# Reading the interface between a minibinder and a TetR/AcrR regulator

A tryptophan stands out from one of the target's helices, with side chains from two binder helices gathered around it. The target is a TetR/AcrR family transcriptional regulator C-terminal domain-containing protein from Nannocystis pusilla, and the binder is a three-helix minibinder of 90 residues. Every structure and change in binding here is computed, not measured.

Target sequence: MSLFLAPAIVALYRNTSAEIDRFPELGALLFERGPAAMHAAMAEYLRRWHDLGALNLPDVHAAGVQFFLLCKGDLAVRSQFGVLPDPLEPAIVATVQRAVHVFLAAYGAAQPTATPEHQA

Starting binder: SFNFSRKMSFRKFLRELWEEVEEDEDDDEDEEDIPERLHELLGQAARYYYQLYFIFQSIILELAKKSKDDGKLNIEAIEEALDEFEKELN

Computed backbone of the complex, before any changes:
């Protein structure tokens, strides 16, 4: 896995930004068919947990975006500057564990269901 | 963990994670273990998301290299690559 996020991934971030600047139509297409679609799939999954009562997600879409950002942690920024940890896989595991911890602290089953002023 | 096994799509993977929750018949553990299972299942979903994220980034890199070499966007090739990515997602 270190090969996957090593210098090639740094080049990936830099080259992608440059190509989107040159070809604005590419940016829209890539966003719609990539991240937006991945986010929609995650939001569907999170909604199931919300409907079960295990998560309290007033805005499932926003929660899904927040989950993605937490899961990226600082690794996305480190990749941009070419300072990814080596080995990388343990850092991904740790980042995901921290993201899930923070996400559940905000939205988990211990949510304040007792307040009558709850807003959806 | 982080491999590119194409055993199933992301949506199907998420559905199977959910179905494991619904089909768990160990009665005494279901309700008491939901917080720990949720923590684990969200972690698994996040790791699969990393695989998709890397696949998508690899597609973008390949398209950027071709655009640089040809000096043009090939929209048809881009759409074909996105169609292949969509199979990994759906």
């Amino acid at each position: 896995m270190s090969l996957f996020l090593a210098p090639a991934i740094v080049a990936l971030y830099r080259n992608t930004s440059a190509e989107i600047d040159r070809f604005p139509e590419l940016g829209a297409l890539l966003f719609e068919r990539g991240p937006a679609a991945m986010h929609a799939a995650m939001a569907e999954y999170l909604r199931r947990w919300h409907d079960l009562g295990a998560l309290n997600l007033p805005d499932v879409h926003a929660a899904g975006v927040q989950f993605f950002l937490l899961c990226k942690g600082d690794l996305a920024v480190r990749s941009q500057f070419g300072v990814l940890p080596d080995p990388l896989e343990p850092a991904i595991v740790a980042t995901v564990q921290r993201a899930v911890h923070v996400f559940l602290a905000a939205y988990g089953a211990a949510q304040p269901t007792a307040t009558p002023e709850h807003q959806a | 963990s982080f491999n590119f096994s194409r055993k199933m799509s992301f949506r199907k993977f998420l559905r199977e994670l959910w179905e494991e929750v619904e089909e768990d018949e160990d009665d005494d553990e279901d309700e008491e273990d939901i917080p720990e299972r949720l923590h684990e299942l969200l972690g698994q979903a996040a790791r699969y998301y990393y695989q998709l994220y890397f696949i998508f980034q690899s597609i973008i890199l390949e398209l950027a290299k071709k655009s640089k070499d040809d000096g043009k966007l090939n929209i048809e090739a881009i759409e074909e690559a996105l169609d292949e990515f969509e199979k990994e997602l759906n």

Each round mutates the baseline, meaning the best binder so far, and is judged against it.

## Helix 2 and the surface around target W49

Does L42->R do anything to binding at all? Yes, it greatly weakens predicted binding. Binder L42, on helix 2, nestles among the target's F67, V100, F103 and L104. With arginine there, the binder cannot be placed reliably, probably because this oily pocket offers nothing to offset a buried charge. The baseline keeps its leucine.

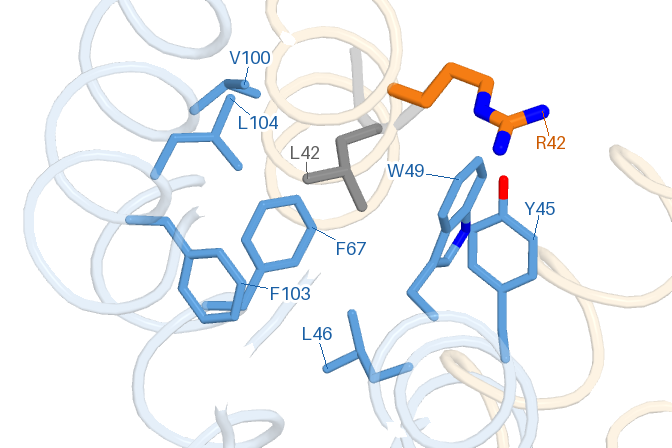
L42->R laid onto the earlier pose, with the old side chain gray, the new one orange, and target residues including F67, V100 and F103 blue. Dashes in these pictures mark polar contacts in a single prediction; the description keeps to bonds found in a majority of the models.

If L41->D is introduced, does binding go down? No, it is predicted to rise sharply. Binder L41 on helix 2 rests against target W49, whereas aspartate only grazes W49 and Y45. Farther along, binder I60, L61 and S67 lose their respective contacts with target T16, L12 and E19. These changes do not explain the gain. D41 is carried forward in the new baseline.

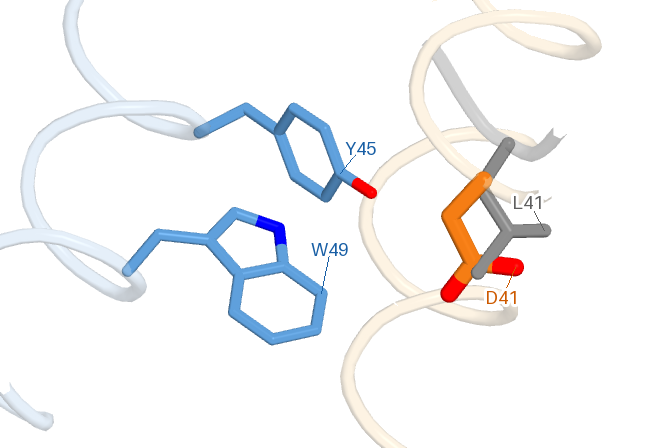
L41->D beside target Y45 and W49.

Is binding preserved in the Q57->L variant? Yes, the prediction is essentially unchanged. On helix 2, glutamine skims target I9 and Y13, while the nonpolar leucine settles against target L12. Binder L61 also gains contact with L12, but binder A64 loses it, so the mutation may simply redistribute packing. It is not kept.

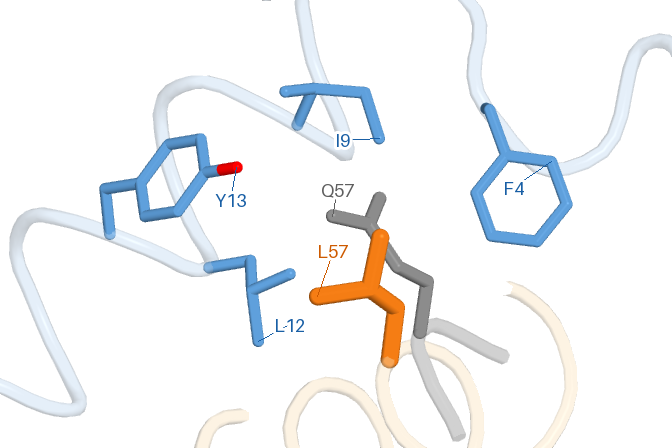
Q57->L near target I9, L12 and Y13.

What does A46->I together with Y49->P do to binding? The pair weakens modelled binding severely. In the baseline's helix 2, little A46 fits against target F67 and V96, and Y49 lies against target M38, F68, C71 and K72. The variant has no dependable bound structure. Isoleucine may crowd a tight space, and proline removes the ring and may distort the helix, but their effects cannot be separated. Both are discarded.

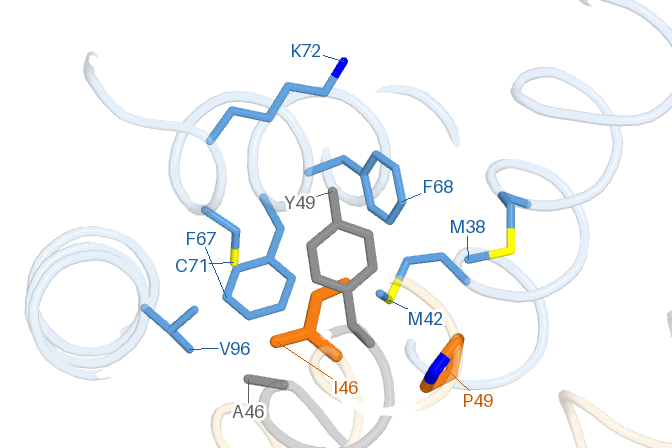
A46->I and Y49->P among target M38, F67, F68 and V96.

## The flanks of the interface

Would the variant with F56->H and L82->Q bind more weakly than the baseline, or more strongly? More weakly, according to the prediction. Binder F56 on helix 2 covers target G34 and P35, but histidine finds no lasting contact. Binder L82 on helix 3 touches target L29, L30 and R33; glutamine keeps only R33, adding a hydrogen bond to its backbone, and the binder shifts. Lost nonpolar packing at either site could be responsible. Neither mutation is kept.

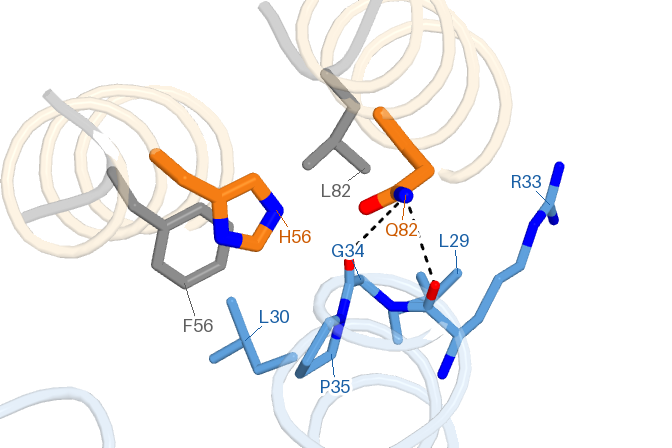
F56->H and L82->Q with target L29, L30, R33, G34 and P35.

Is L38->F likely to harm binding? Yes, the predicted harm is large. Binder L38, early in helix 2, occupies a pocket lined by target W49, A54, L55 and L104. Phenylalanine is also hydrophobic, yet it leaves the binder's placement uncertain, suggesting that the rigid ring fits poorly. Leucine stays.

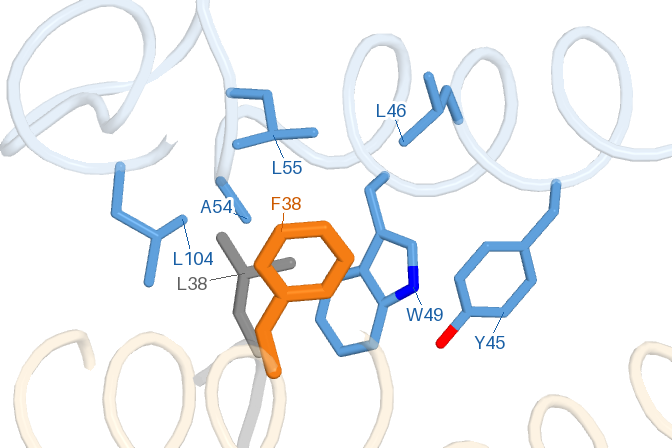
L38->F among target W49, A54, L55 and L104.

Does L73->I make any difference to binding? Yes, predicted binding weakens. Binder L73, in the loop between helices 2 and 3, touches target E19 and F23, whereas isoleucine reaches only F23. The binder moves, and its L52 and Y53 lose target M38 and K72, respectively. Branching closer to the backbone may change how the loop sits. The baseline stands.

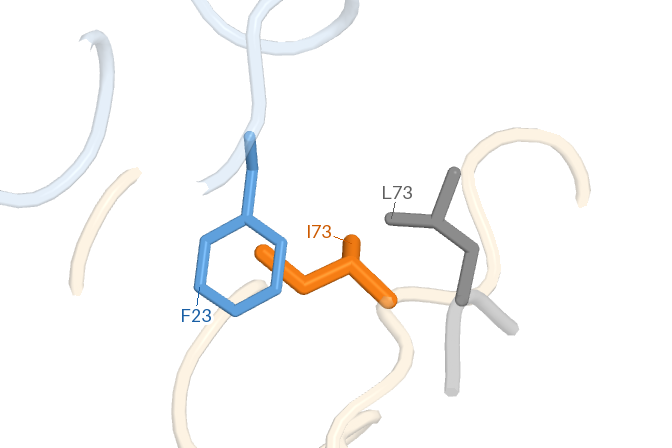
L73->I beside target F23, with the old binder laid onto the new pose.

If F10->L and L38->A go in together, does binding go down? Yes, it drops steeply in the prediction. Binder F10 on helix 1 contacts target A41 and F68, while binder L38 fills the pocket beside target W49. With both shortened, no convincing complex emerges. Unfilled space is a plausible cause, though neither mutation is tested alone. Both are dropped.

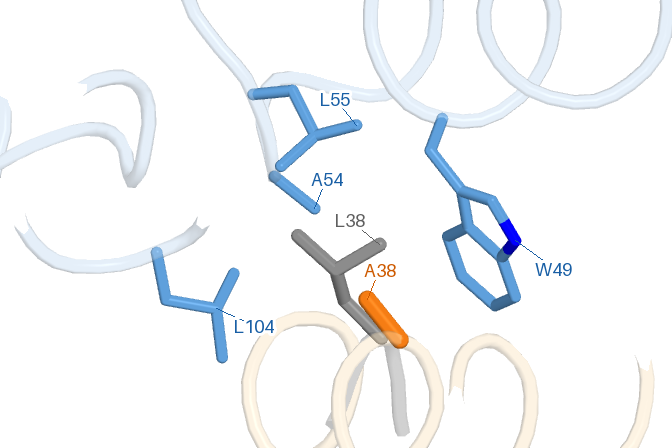
L38->A with target W49, A54, L55 and L104.

Is binding preserved in the L82->Y variant? No, computed binding is reduced. On helix 3, tyrosine retains leucine's contact with target R33 but gives up L29 and L30. The binder shifts, and its F56 leaves target P35. Glutamine loses the same target leucines, which suggests that this spot prefers a compact, nonpolar side chain. The baseline retains L82.

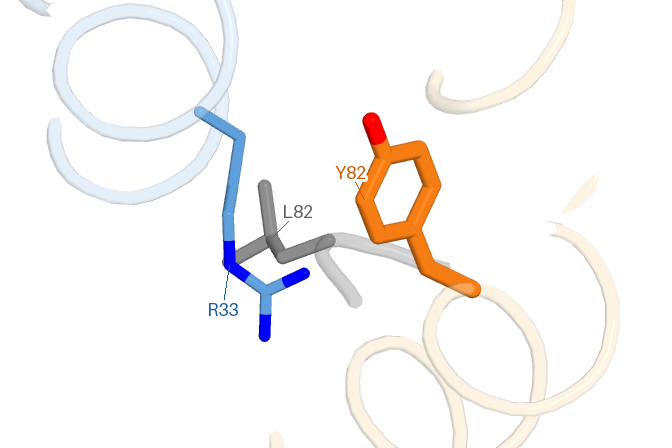
L82->Y beside target R33, with the old binder laid onto the new pose.

## The middle of helix 2 and neighboring helix 3

What does A46->R combined with L61->P do to binding? It is expected to weaken binding greatly. Both sites lie on helix 2, where A46 faces target F67 and V96, and L61 touches target A8. The variant cannot be positioned with confidence. A long, charged side chain in alanine's niche, a proline disrupting the helix, or both could account for this. Neither is adopted.

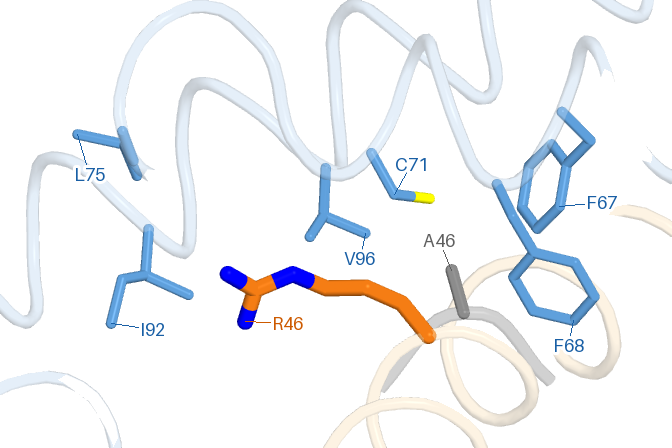
A46->R among target F67, C71, I92 and V96.

Would the Y49->M variant bind more weakly than the baseline, or more strongly? Weaker binding is predicted. Midway along helix 2, methionine keeps tyrosine's contacts with target M38 and F68 and adds F67, but loses C71 and K72. Binder helix 3 also gives up packing on target L30, A37 and M38. A flexible chain seems a poor substitute for the broad ring and its hydroxyl, and Y49 stays.

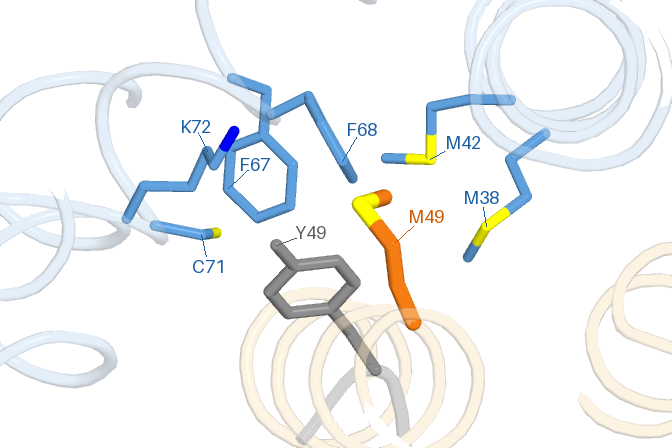
Y49->M with target M38, F67, F68, C71 and K72.

Is E79->D likely to harm binding? Yes, it is predicted to be harmful. Binder E79 on helix 3 only brushes target L29 and R33, while the shorter aspartate forms a salt bridge and a backbone hydrogen bond with R33. However, the binder shifts, and its F10, Y53 and F56 lose target A41, K72 and P35, respectively. The new bonds may come at the expense of the wider fit, so the attraction alone is a poor guide. E79 remains.

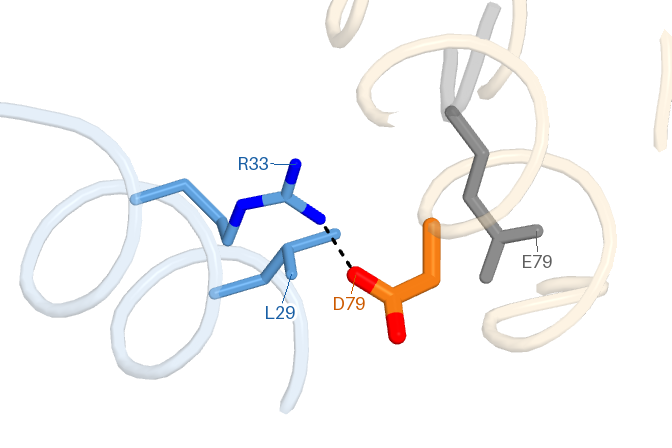
E79->D near target L29 and R33.

Does pairing Y50->D with Y53->W do anything to binding? Yes, it strengthens predicted binding. On helix 2, Y50 lies against target C71, I92 and V96 and hydrogen-bonds to the C71 backbone; aspartate retains only the packing against C71. Binder Y53 rests on target K72, whereas tryptophan spans P35, M38, F68 and K72. Binder Y49 also gains target M42. The larger ring plausibly covers this mostly nonpolar surface better, but neither mutation can be credited separately. Both join D41 in the baseline.

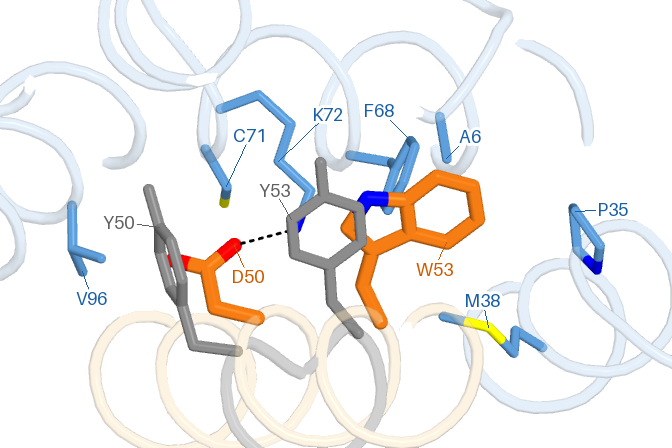
Y50->D and Y53->W with target P35, M38, F68, C71 and K72.

## Along the length of helix 2

If S67->I is introduced, does binding go down? No, it holds about steady in the model. Near the end of helix 2, serine lightly touches target L12 and T16, and isoleucine makes no persistent contact. Extra hydrophobic surface probably offers little without something to rest against. The mutation is left out.

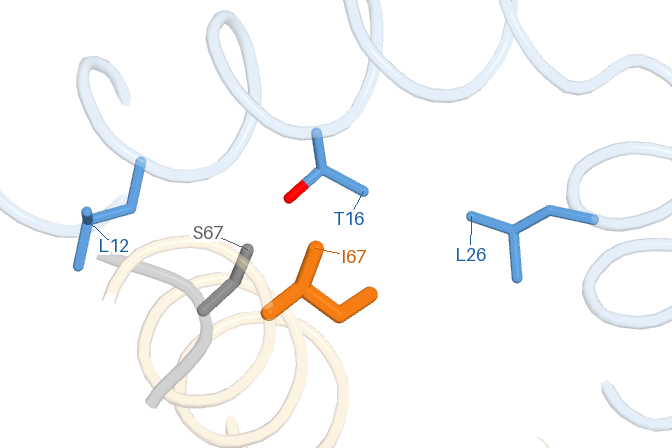
S67->I near target L12, T16 and L26.

Is binding preserved with H39->V and R47->Q? No, it is predicted to fall a long way. Binder H39 on helix 2 touches target V100 and L104, and valine keeps only V100. Binder R47 forms a salt bridge with target E89 and leans on V96; neutral glutamine loses both and meets target M1 as the binder moves. Shorter reach and lost charge pairing may each contribute. Neither mutation is retained.

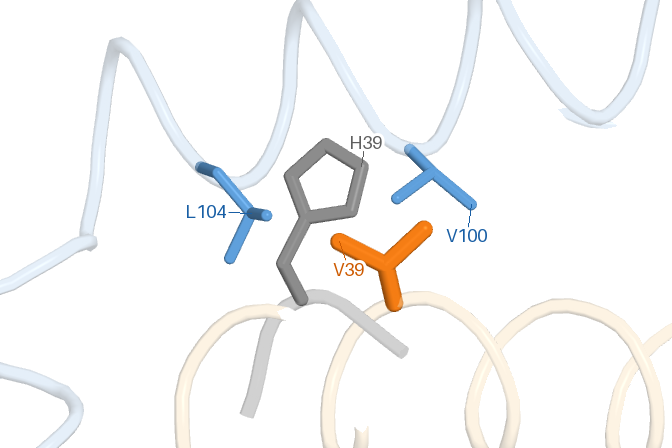
H39->V beside target V100 and L104.

What does Y49->R do to binding? It sharply weakens computed binding. Binder Y49 now sits against target M38, M42 and F68 and hydrogen-bonds to target H39. Arginine keeps only M38 and F68, and brings its positive charge close to target K72. The binder shifts, and its W53 loses target F68 and K72. Repulsion probably adds to the cost of removing tyrosine, already seen with methionine. The baseline is unchanged.

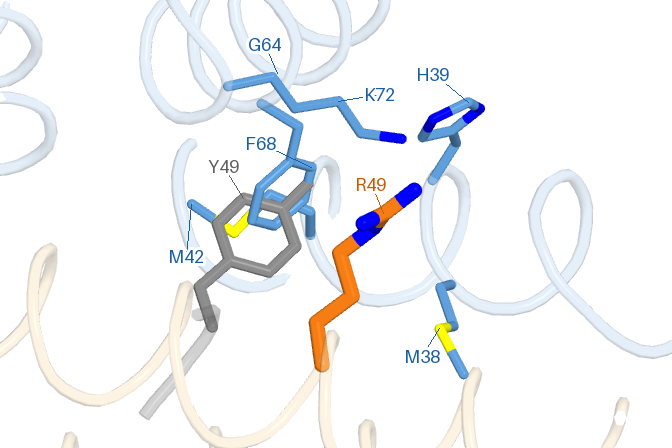
Y49->R among target M38, H39, M42, F68 and K72.

Would the I60->V variant bind more weakly than the baseline, or more strongly? It is expected to bind more weakly. Binder I60 on helix 2 reaches target A8, I9, L12 and L30, while valine contacts L26 and L30 in a shifted complex. Isoleucine's extra carbon appears to help it bridge these stretches of the target. I60 is kept.

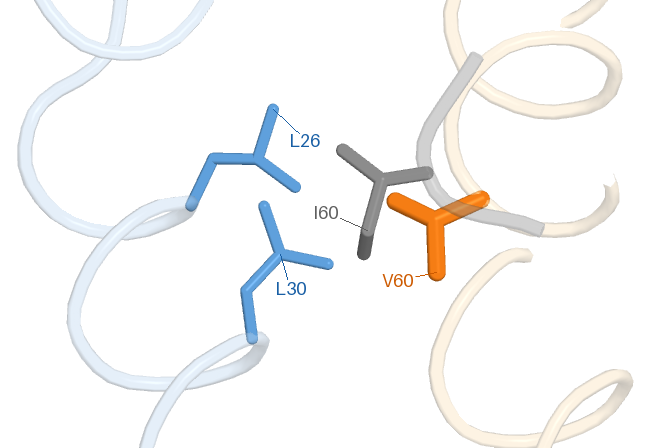
I60->V with target L26 and L30, the old binder laid onto the new pose.

Is L38->M likely to harm binding? No, it is predicted to be roughly neutral. Methionine touches the same target W49, A54, L55 and L104 as leucine, although binder L17 loses target Y45 and binder L42 loses target F103. Its flexible chain presumably adapts to the pocket where phenylalanine cannot. With no clear gain, it is not carried forward.

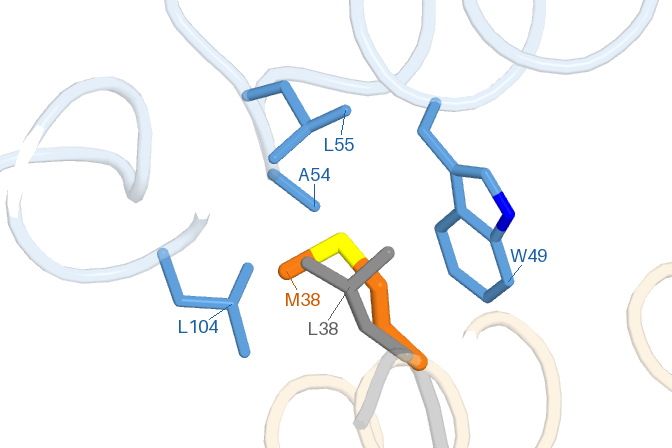
L38->M among target W49, A54, L55 and L104.

## The whole interface

The best design carries L41->D, Y50->D and Y53->W, and its predicted binding is far better than that of the starting binder.

Final binder: SFNFSRKMSFRKFLRELWEEVEEDEDDDEDEEDIPERLHEDLGQAARYYDQLWFIFQSIILELAKKSKDDGKLNIEAIEEALDEFEKELN

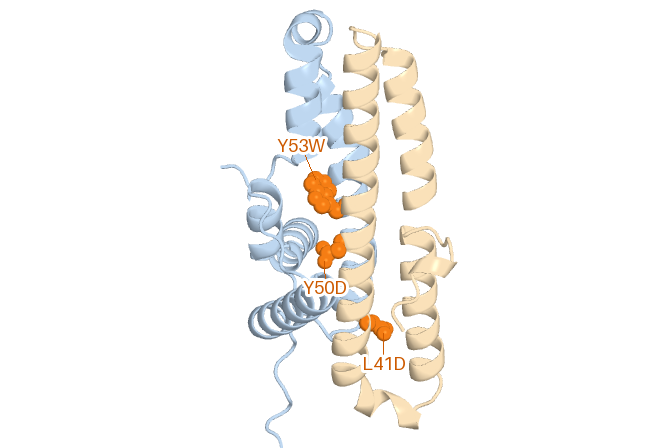
The final complex, with the target pale blue, the binder pale orange, and side chains that differ from the start as orange spheres.

The predictions favor a well-fitted, largely hydrophobic face on binder helix 2. That means leucine or methionine at 38, leucine at 42, tyrosine at 49 and isoleucine at 60. They also favor tryptophan at 53 with aspartate at 50, tested only as a pair, and aspartate at 41, for reasons the contacts leave unclear. Binder F10, H39, A46, R47 and F56 look worth keeping, though the evidence comes only from paired mutations.

On the flanks, the predictions prefer binder leucines at 73 and 82 and glutamate at 79. The modelled complex also places binder W18 against target Y45 and W49, with salt bridges from binder R11 to target E44 and from binder D83 and E86 to target R33, but no round tests these positions.

What the predictions disfavor is arginine at binder 42 or 49, a rigid ring at 38, a shorter chain at 60, and the combinations that put proline into helix 2. Even a conservative swap or a new polar bond can lower predicted binding when the rest of the binder moves out of place.